The target was a DUF2922 domain-containing protein from Peptostreptococcus, possibly a single domain of the full protein. Its site brought together helix, strand and loop residues, and the binder was a nanobody (VHH) of 117 residues.

Target sequence: MNNKILLMRFKKEDNKAFSISIKAPRANVTEEEIKNVMDYIVDNSLIIPGGVAIVEAIDARLTSTTTEKIDLILE

Starting nanobody: EVQLVESGGGLVQPGRSLTLSCAASGFNFKRFFMGWYRQAPGKQRELVAAILTLGTLDADSVKGRFTISRDNAKNSIYLQMNSLRPEDTALYYCAAGDYETSKPGYWGQGTQVTVSS

Predicted complex (target, then binder):
Amino acid sequence: MNNKILLMRFKKEDNKAFSISIKAPRANVTEEEIKNVMDYIVDNSLIIPGGVAIVEAIDARLTSTTTEKIDLILE
Amino acid sequence: EVQLVESGGGLVQPGRSLTLSCAASGFNFKRFFMGWYRQAPGKQRELVAAILTLGTLDADSVKGRFTISRDNAKNSIYLQMNSLRPEDTALYYCAAGDYETSKPGYWGQGTQVTVSS
């Protein structure tokens, strides 16, 4: 199970922020690939949240959660 | 050339499920946008879910209810729609775009989904 979340933040025409989350992104995603996808979203108006266009990519954040099972011998 | 053929639409009761399919032909791109859009009467076409090179995304209005998937061997994408609501009633389009052309350039004819009692 991929437990990563990629959060991409954008600025809209009204100067407000808008975020797009991708759950379980590809394991080998690079910074350049993320920038290219964000630019594609902006340049082609793939998403127009609430009728307000996205005009700029702000940043991206990749959050990883790991769970480690600890095999304890008790008693 | 590139053809996109949607199927799987129909009339269903609220709370039920449907699976939409989109078969693509003439498709040979390594990095390729594919997605599902929908348009209800009197409204703008909106993105429902997409497969991007780095992963999948879905619209907030369908989050947790719809799942997009891809079968590369069949050159097809699917939209699993669960817990359907009357507001999901729309014409659903398959779309594809080549990142080299900077926009979605290919659209299917659409398949109607109607959710009504």

Numbering ran sequentially along each chain, without an antibody scheme. The target's site included helical residues between E33 and N44, the strand residues L6, M8, I20 and I22, and loop residues such as R26, V29, L46 and I47. All structures and binding outcomes were computed; none was measured. Each step mutated the best design so far, beginning with a nanobody that could not be placed reliably on the target.

The first step changed G to S at position 97, in CDR3, and predicted engagement with the target remained steady. Neither version had a dependable binding mode, so the added hydroxyl could not be assigned a role. Glycine was retained.

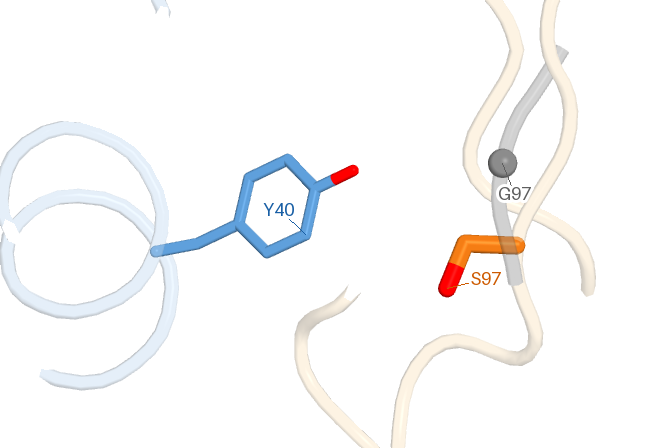
G to S at position 97 near target Y40, with the old side chain gray, the new orange and target residues blue. Dashes in these pictures mark polar contacts in a single prediction; the description keeps to bonds found in a majority of the models.

The next mutation was L to F at position 54, in CDR2, and the predicted outcome for binding was an improvement. The nanobody now had a defined placement, with F54 nestled among target L6, M8, I22, V29, E33, I34 and V37 and its backbone hydrogen-bonded to that of target R26. The larger aromatic side chain probably filled this mostly hydrophobic pocket better than leucine. F54 was carried forward.

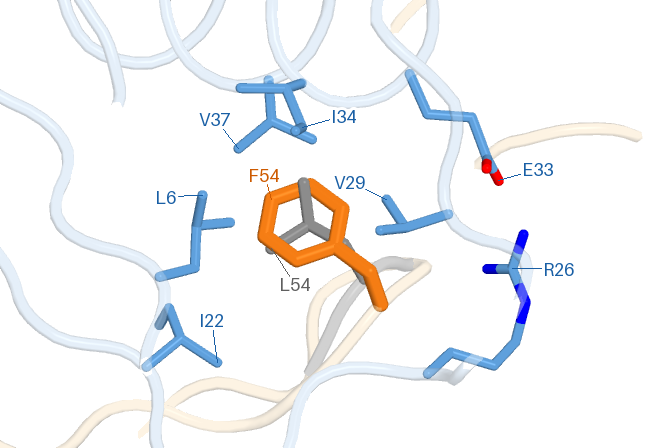
L to F at position 54, with target L6, I22, R26, V29, E33, I34 and V37.

Against the best design so far, R to E at position 31 tied on predicted binding. Neither residue at this CDR1 position made lasting contact with the target, which may explain why reversing the charge mattered little. Arginine stayed.

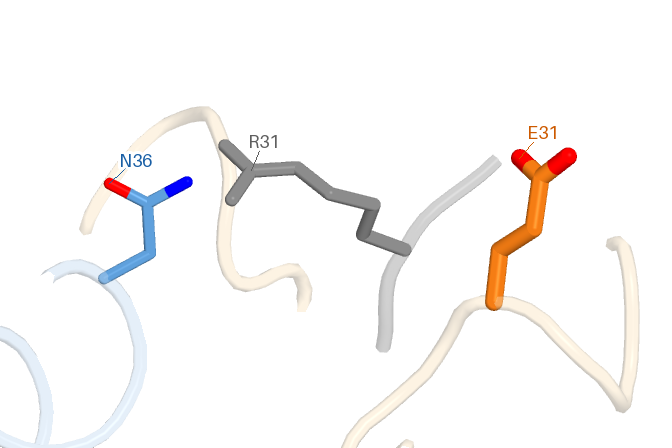
R to E at position 31, with target N36.

Together, S to N at position 102 and G to A at position 105, both in CDR3, were predicted to strengthen binding. S102 had only grazed target Y40 and N44, whereas the longer asparagine hydrogen-bonded to D43 and N44. A105 brushed target Y40, N44 and L46, where glycine had made no consistent contact. Elsewhere, binder T53 gained a hydrogen bond to target E33, and binder P104 stopped resting on N44. The amide plausibly suited this polar end of the helix, but neither mutation was tested alone. Both were kept.

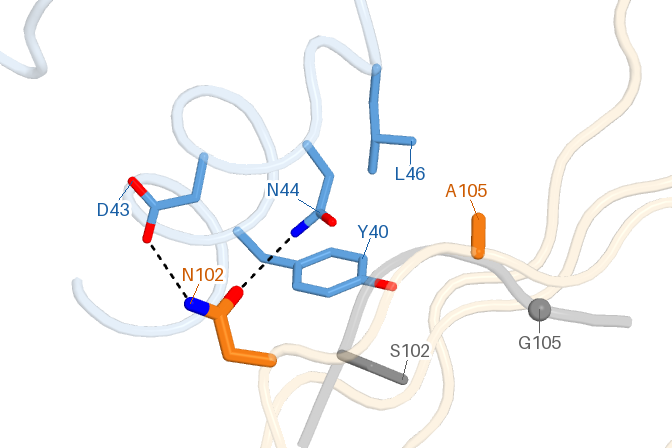
S to N at position 102 and G to A at position 105, with target Y40, D43, N44 and L46.

The variant combining D to Y at position 98 with N to T at position 102 seemed, as modelled, to bind less strongly than the best design so far. Position 98 in CDR3 only skimmed target Y40 either way, while the shorter, branched threonine lost the hydrogen bonds to target D43 and N44. That loss was the likelier cause, and the pair was discarded.

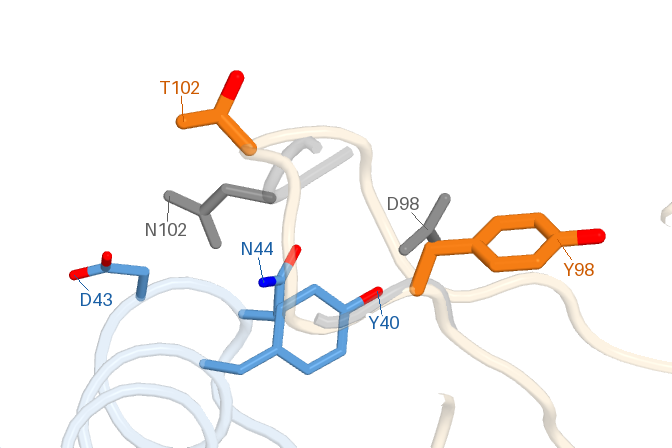
D to Y at position 98 and N to T at position 102, with target Y40, D43 and N44.

Introducing R to T at position 31 gave no appreciable shift in computed binding. In the best design so far, R31 now formed a salt bridge with target E33 but also lay near the positive target R26. Threonine removed attraction and repulsion alike, and the effects may have cancelled. It was not adopted.

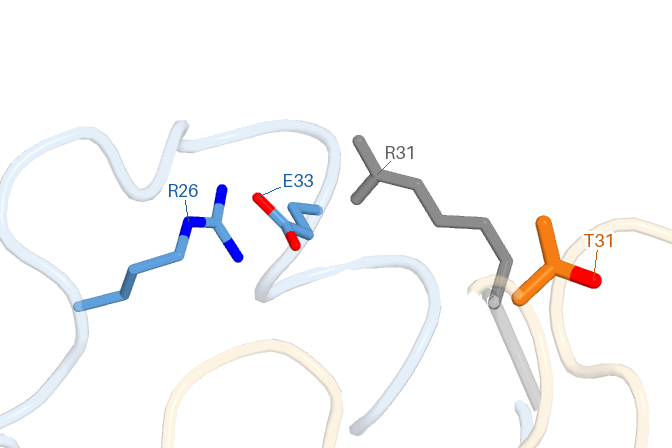
R to T at position 31, with target R26 and E33.

With T to V at position 56, in CDR2, predicted engagement held steady. Threonine had grazed target I22, and valine, similar in shape but without the hydroxyl, merely brushed S21, I22 and K23. The position appeared peripheral, and threonine remained.

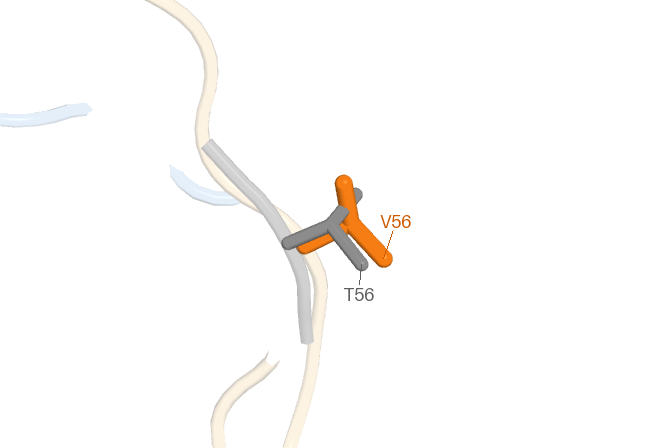
T to V at position 56, with no target residue close enough to be drawn.

The following step paired R to G at position 31 with L to D at position 52, and the predicted outcome was a steep decline in binding. The nanobody could no longer be placed reliably. R31 had paired with target E33, and L52 in CDR2 had rested against target V37. Since position 31 had tolerated other residues, forcing a carboxylate against a hydrophobic surface was the more probable cause, although glycine could also have loosened CDR1. Neither mutation was kept.

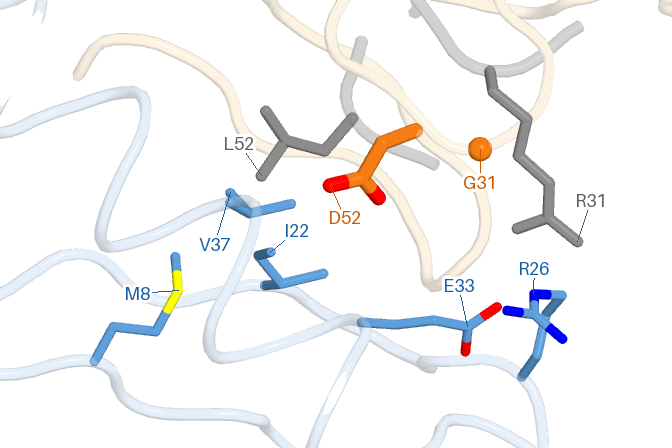
R to G at position 31 and L to D at position 52, with target M8, I22, R26, E33 and V37.

Against the best design so far, G to H at position 97 won on predicted binding. Glycine had scarcely reached target Y40, but histidine hydrogen-bonded to it and lay against both Y40 and L46, apparently filling a gap. Binder F33 also gained contact with target V37. The gain came although binder Y37 lost its packing and hydrogen bond with target L46, and binder N102 its bond to D43. H97 was carried forward.

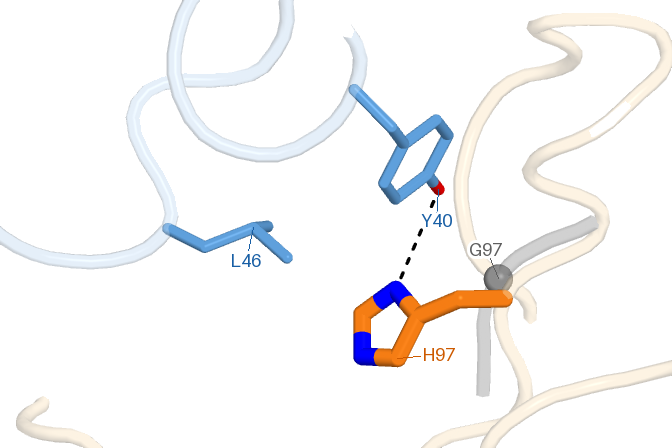
G to H at position 97, with target Y40 and L46.

The mutation T to L at position 56 was predicted to leave binding essentially unchanged. Like threonine, leucine only skimmed the target, here at S21 and I22. Binder F33 and L57 lost their packing against target V37 and I22, respectively, and binder K103 its backbone hydrogen bond to Y40. The contacts did not explain why these losses cost so little. Threonine stayed.

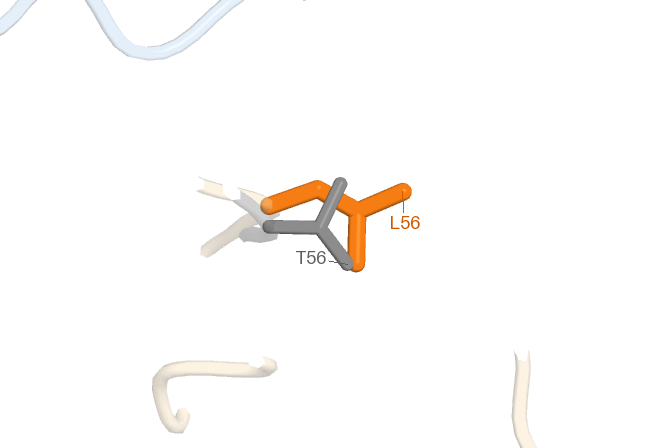
T to L at position 56, with no target residue near enough to show.

The variant with F to V at position 33 and D to N at position 98 appeared in the prediction to bind far less strongly. F33, in CDR1, had covered target V37, Y40 and L46, whereas valine made no persistent contact; position 98 still just grazed Y40. Binder Y37 regained its hydrogen bond to target L46, but K103 lost its bond to target Y40. Valine was probably too small for this patch, though its effect was not isolated. Both mutations were dropped.

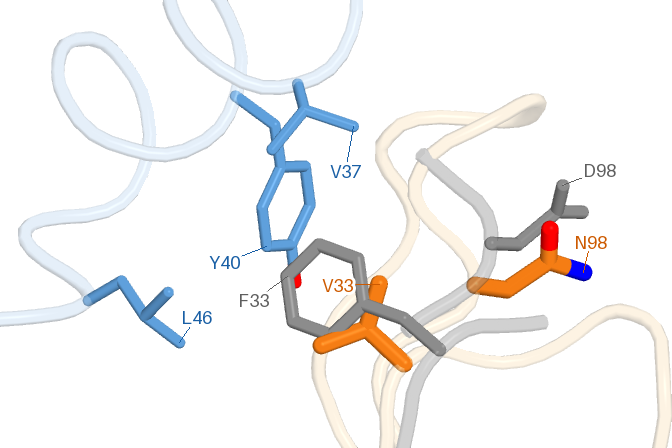
F to V at position 33 and D to N at position 98, with target V37, Y40 and L46.

Introducing F to I at position 33 improved computed binding. Isoleucine held on to target V37 and L46 while giving up Y40. The hydrogen bonds from binder Y37 to the target L46 backbone and from binder N102 to target D43 returned, although binder L57 left I22. Isoleucine may have been long enough to reach the patch yet compact enough to let its neighbours settle. It was kept.

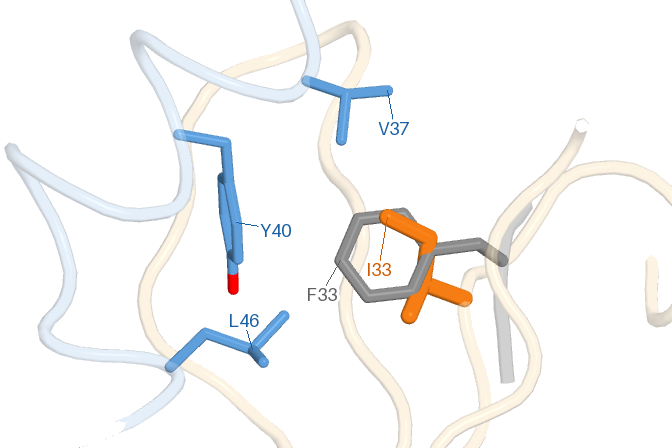
F to I at position 33, with target V37, Y40 and L46.

With T to R at position 56 and H to P at position 97, predicted engagement faded sharply. Arginine, like threonine, hardly met target I22. Proline still lay against target Y40 but lost the hydrogen bond and the contact with L46. Binder I33 shifted from target V37 to Y40, Y99 left target N36, and Y37 lost its bond to target L46, despite new packing by binder L47 and N102. Proline's constrained backbone may have distorted CDR3, but arginine could have contributed. The pair was rejected.

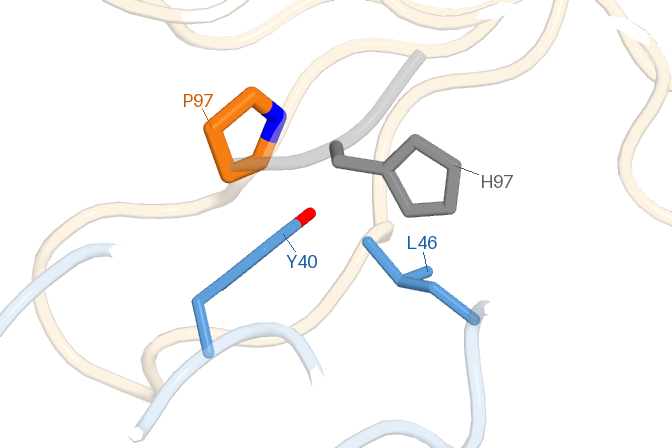
H to P at position 97, with target Y40 and L46.

Next came T to F at position 56 with H to M at position 97, and the predicted outcome was a large decline in binding. F56 went beyond threonine's light touch on target I22, lying against K23 and A24 and bonding backbone to backbone with K23. Binder L57 regained target I22, and binder D58 formed a salt bridge with K23. Methionine kept the packing against target Y40 and L46 without the hydrogen bond, while binder T53 and N102 lost their bonds to target E33 and D43, respectively. The new CDR2 contacts may have come at the expense of better ones. Neither mutation was retained.

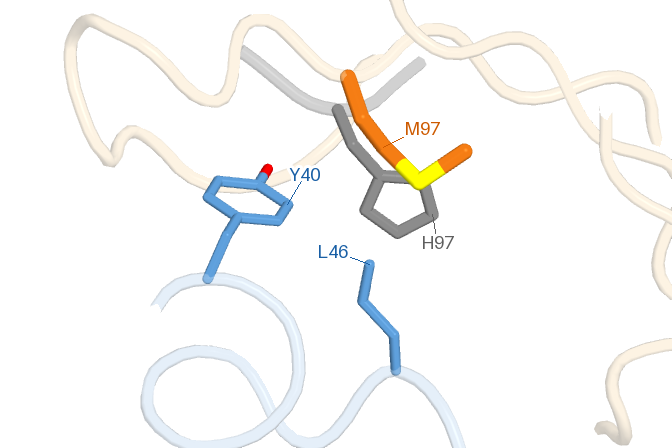
H to M at position 97, with target Y40 and L46.

Against the best design so far, I to L at position 33 lost on predicted binding. Leucine kept target V37 but no longer reached L46. Because these residues are isomers, the result suggested that the placement of the branch mattered as well as size. Isoleucine remained.

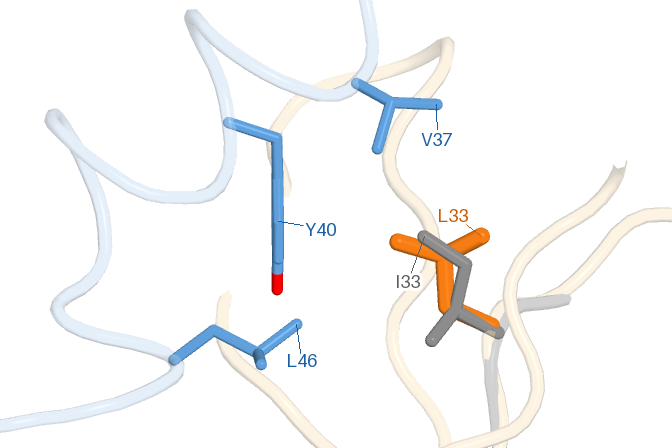
I to L at position 33, with target V37, Y40 and L46.

The combination of T to P at position 53 and T to R at position 101 was predicted to strengthen binding. In CDR2, proline preserved the backbone hydrogen bond to target R26 and traded threonine's bond to E33 for packing against V37; binder F54 also lost contact with E33. Position 101, in CDR3, had no stable contact before or after. Proline may have stiffened the loop beside F54, though an effect of the added charge could not be excluded. Both were carried forward.

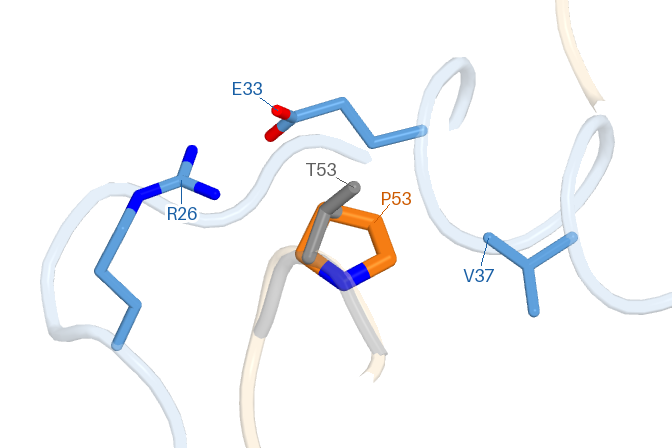
T to P at position 53, with target R26, E33 and V37.

The variant with H to M at position 97 alone seemed, as modelled, to bind about as strongly as the best design so far. Methionine lost the hydrogen bond to target Y40 but still covered Y40 and L46, and binder L47 gained contact with L46. Filling the space therefore appeared to matter more than the bond. This also pointed to F56 in the earlier paired decline, although the background had since changed. Histidine stayed.

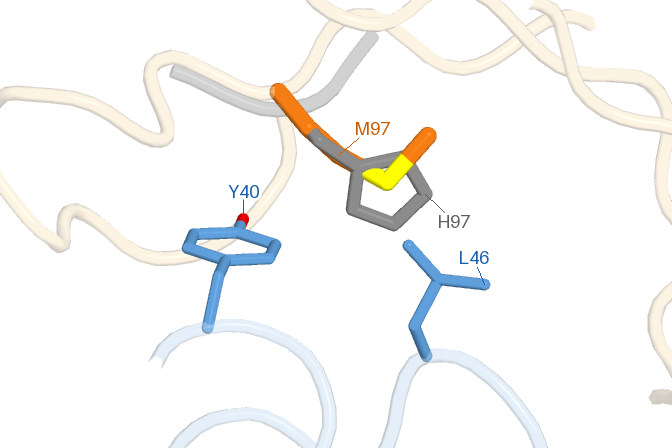
H to M at position 97, with target Y40 and L46.

Introducing F to Q at position 54 and Y to D at position 99 caused a severe decline in computed binding, leaving no reliable placement. F54 had occupied the hydrophobic pocket, and Y99 in CDR3 had lain along target N36, V37 and Y40. Smaller polar residues presumably could not replace these aromatic surfaces, though their separate costs were unresolved. Both were discarded.

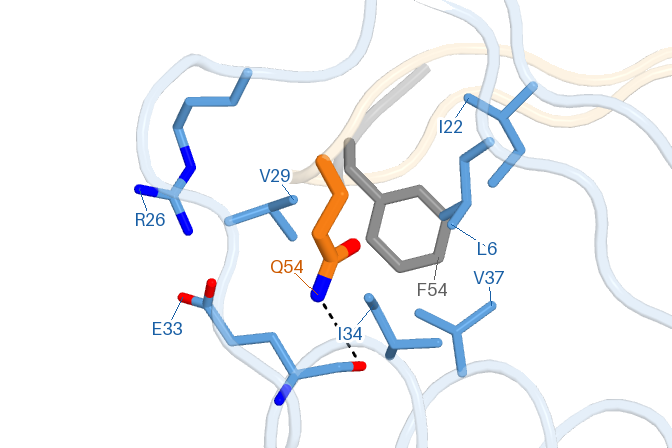
F to Q at position 54, with target L6, I22, R26, V29, E33, I34 and V37.

The best design overall carried I33, P53, F54, H97, R101, N102 and A105. It had a confidently modelled interface and was predicted to bind far better than the starting nanobody.

Final sequence: EVQLVESGGGLVQPGRSLTLSCAASGFNFKRFIMGWYRQAPGKQRELVAAILPFGTLDADSVKGRFTISRDNAKNSIYLQMNSLRPEDTALYYCAAHDYERNKPAYWGQGTQVTVSS

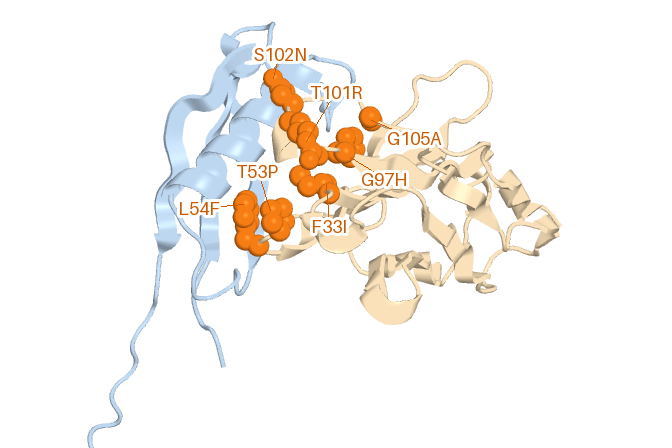
The final complex, with the target pale blue, the binder pale orange and side chains that differ from the start as orange spheres.

Taken together, the predictions favored an aromatic anchor at binder position 54, in the pocket formed by target L6, M8, I22, V29, I34 and V37, supported by nonpolar L52 and P53. At position 33 they preferred isoleucine against target V37 and L46, and at position 97 a side chain spanning target Y40 and L46, whether histidine or methionine. The favored design also laid Y99 along the helix and offered the N102 amide to target D43 and N44, while framework Y37 and L47 held target L46 and I47. Single mutations at positions 31 and 56 brought no gain. The predictions argued against leucine at 33 and, less certainly because the mutations came in pairs, against valine at 33, charged or small polar residues at 52, 54 and 99, phenylalanine at 56, proline at 97 and threonine at 102.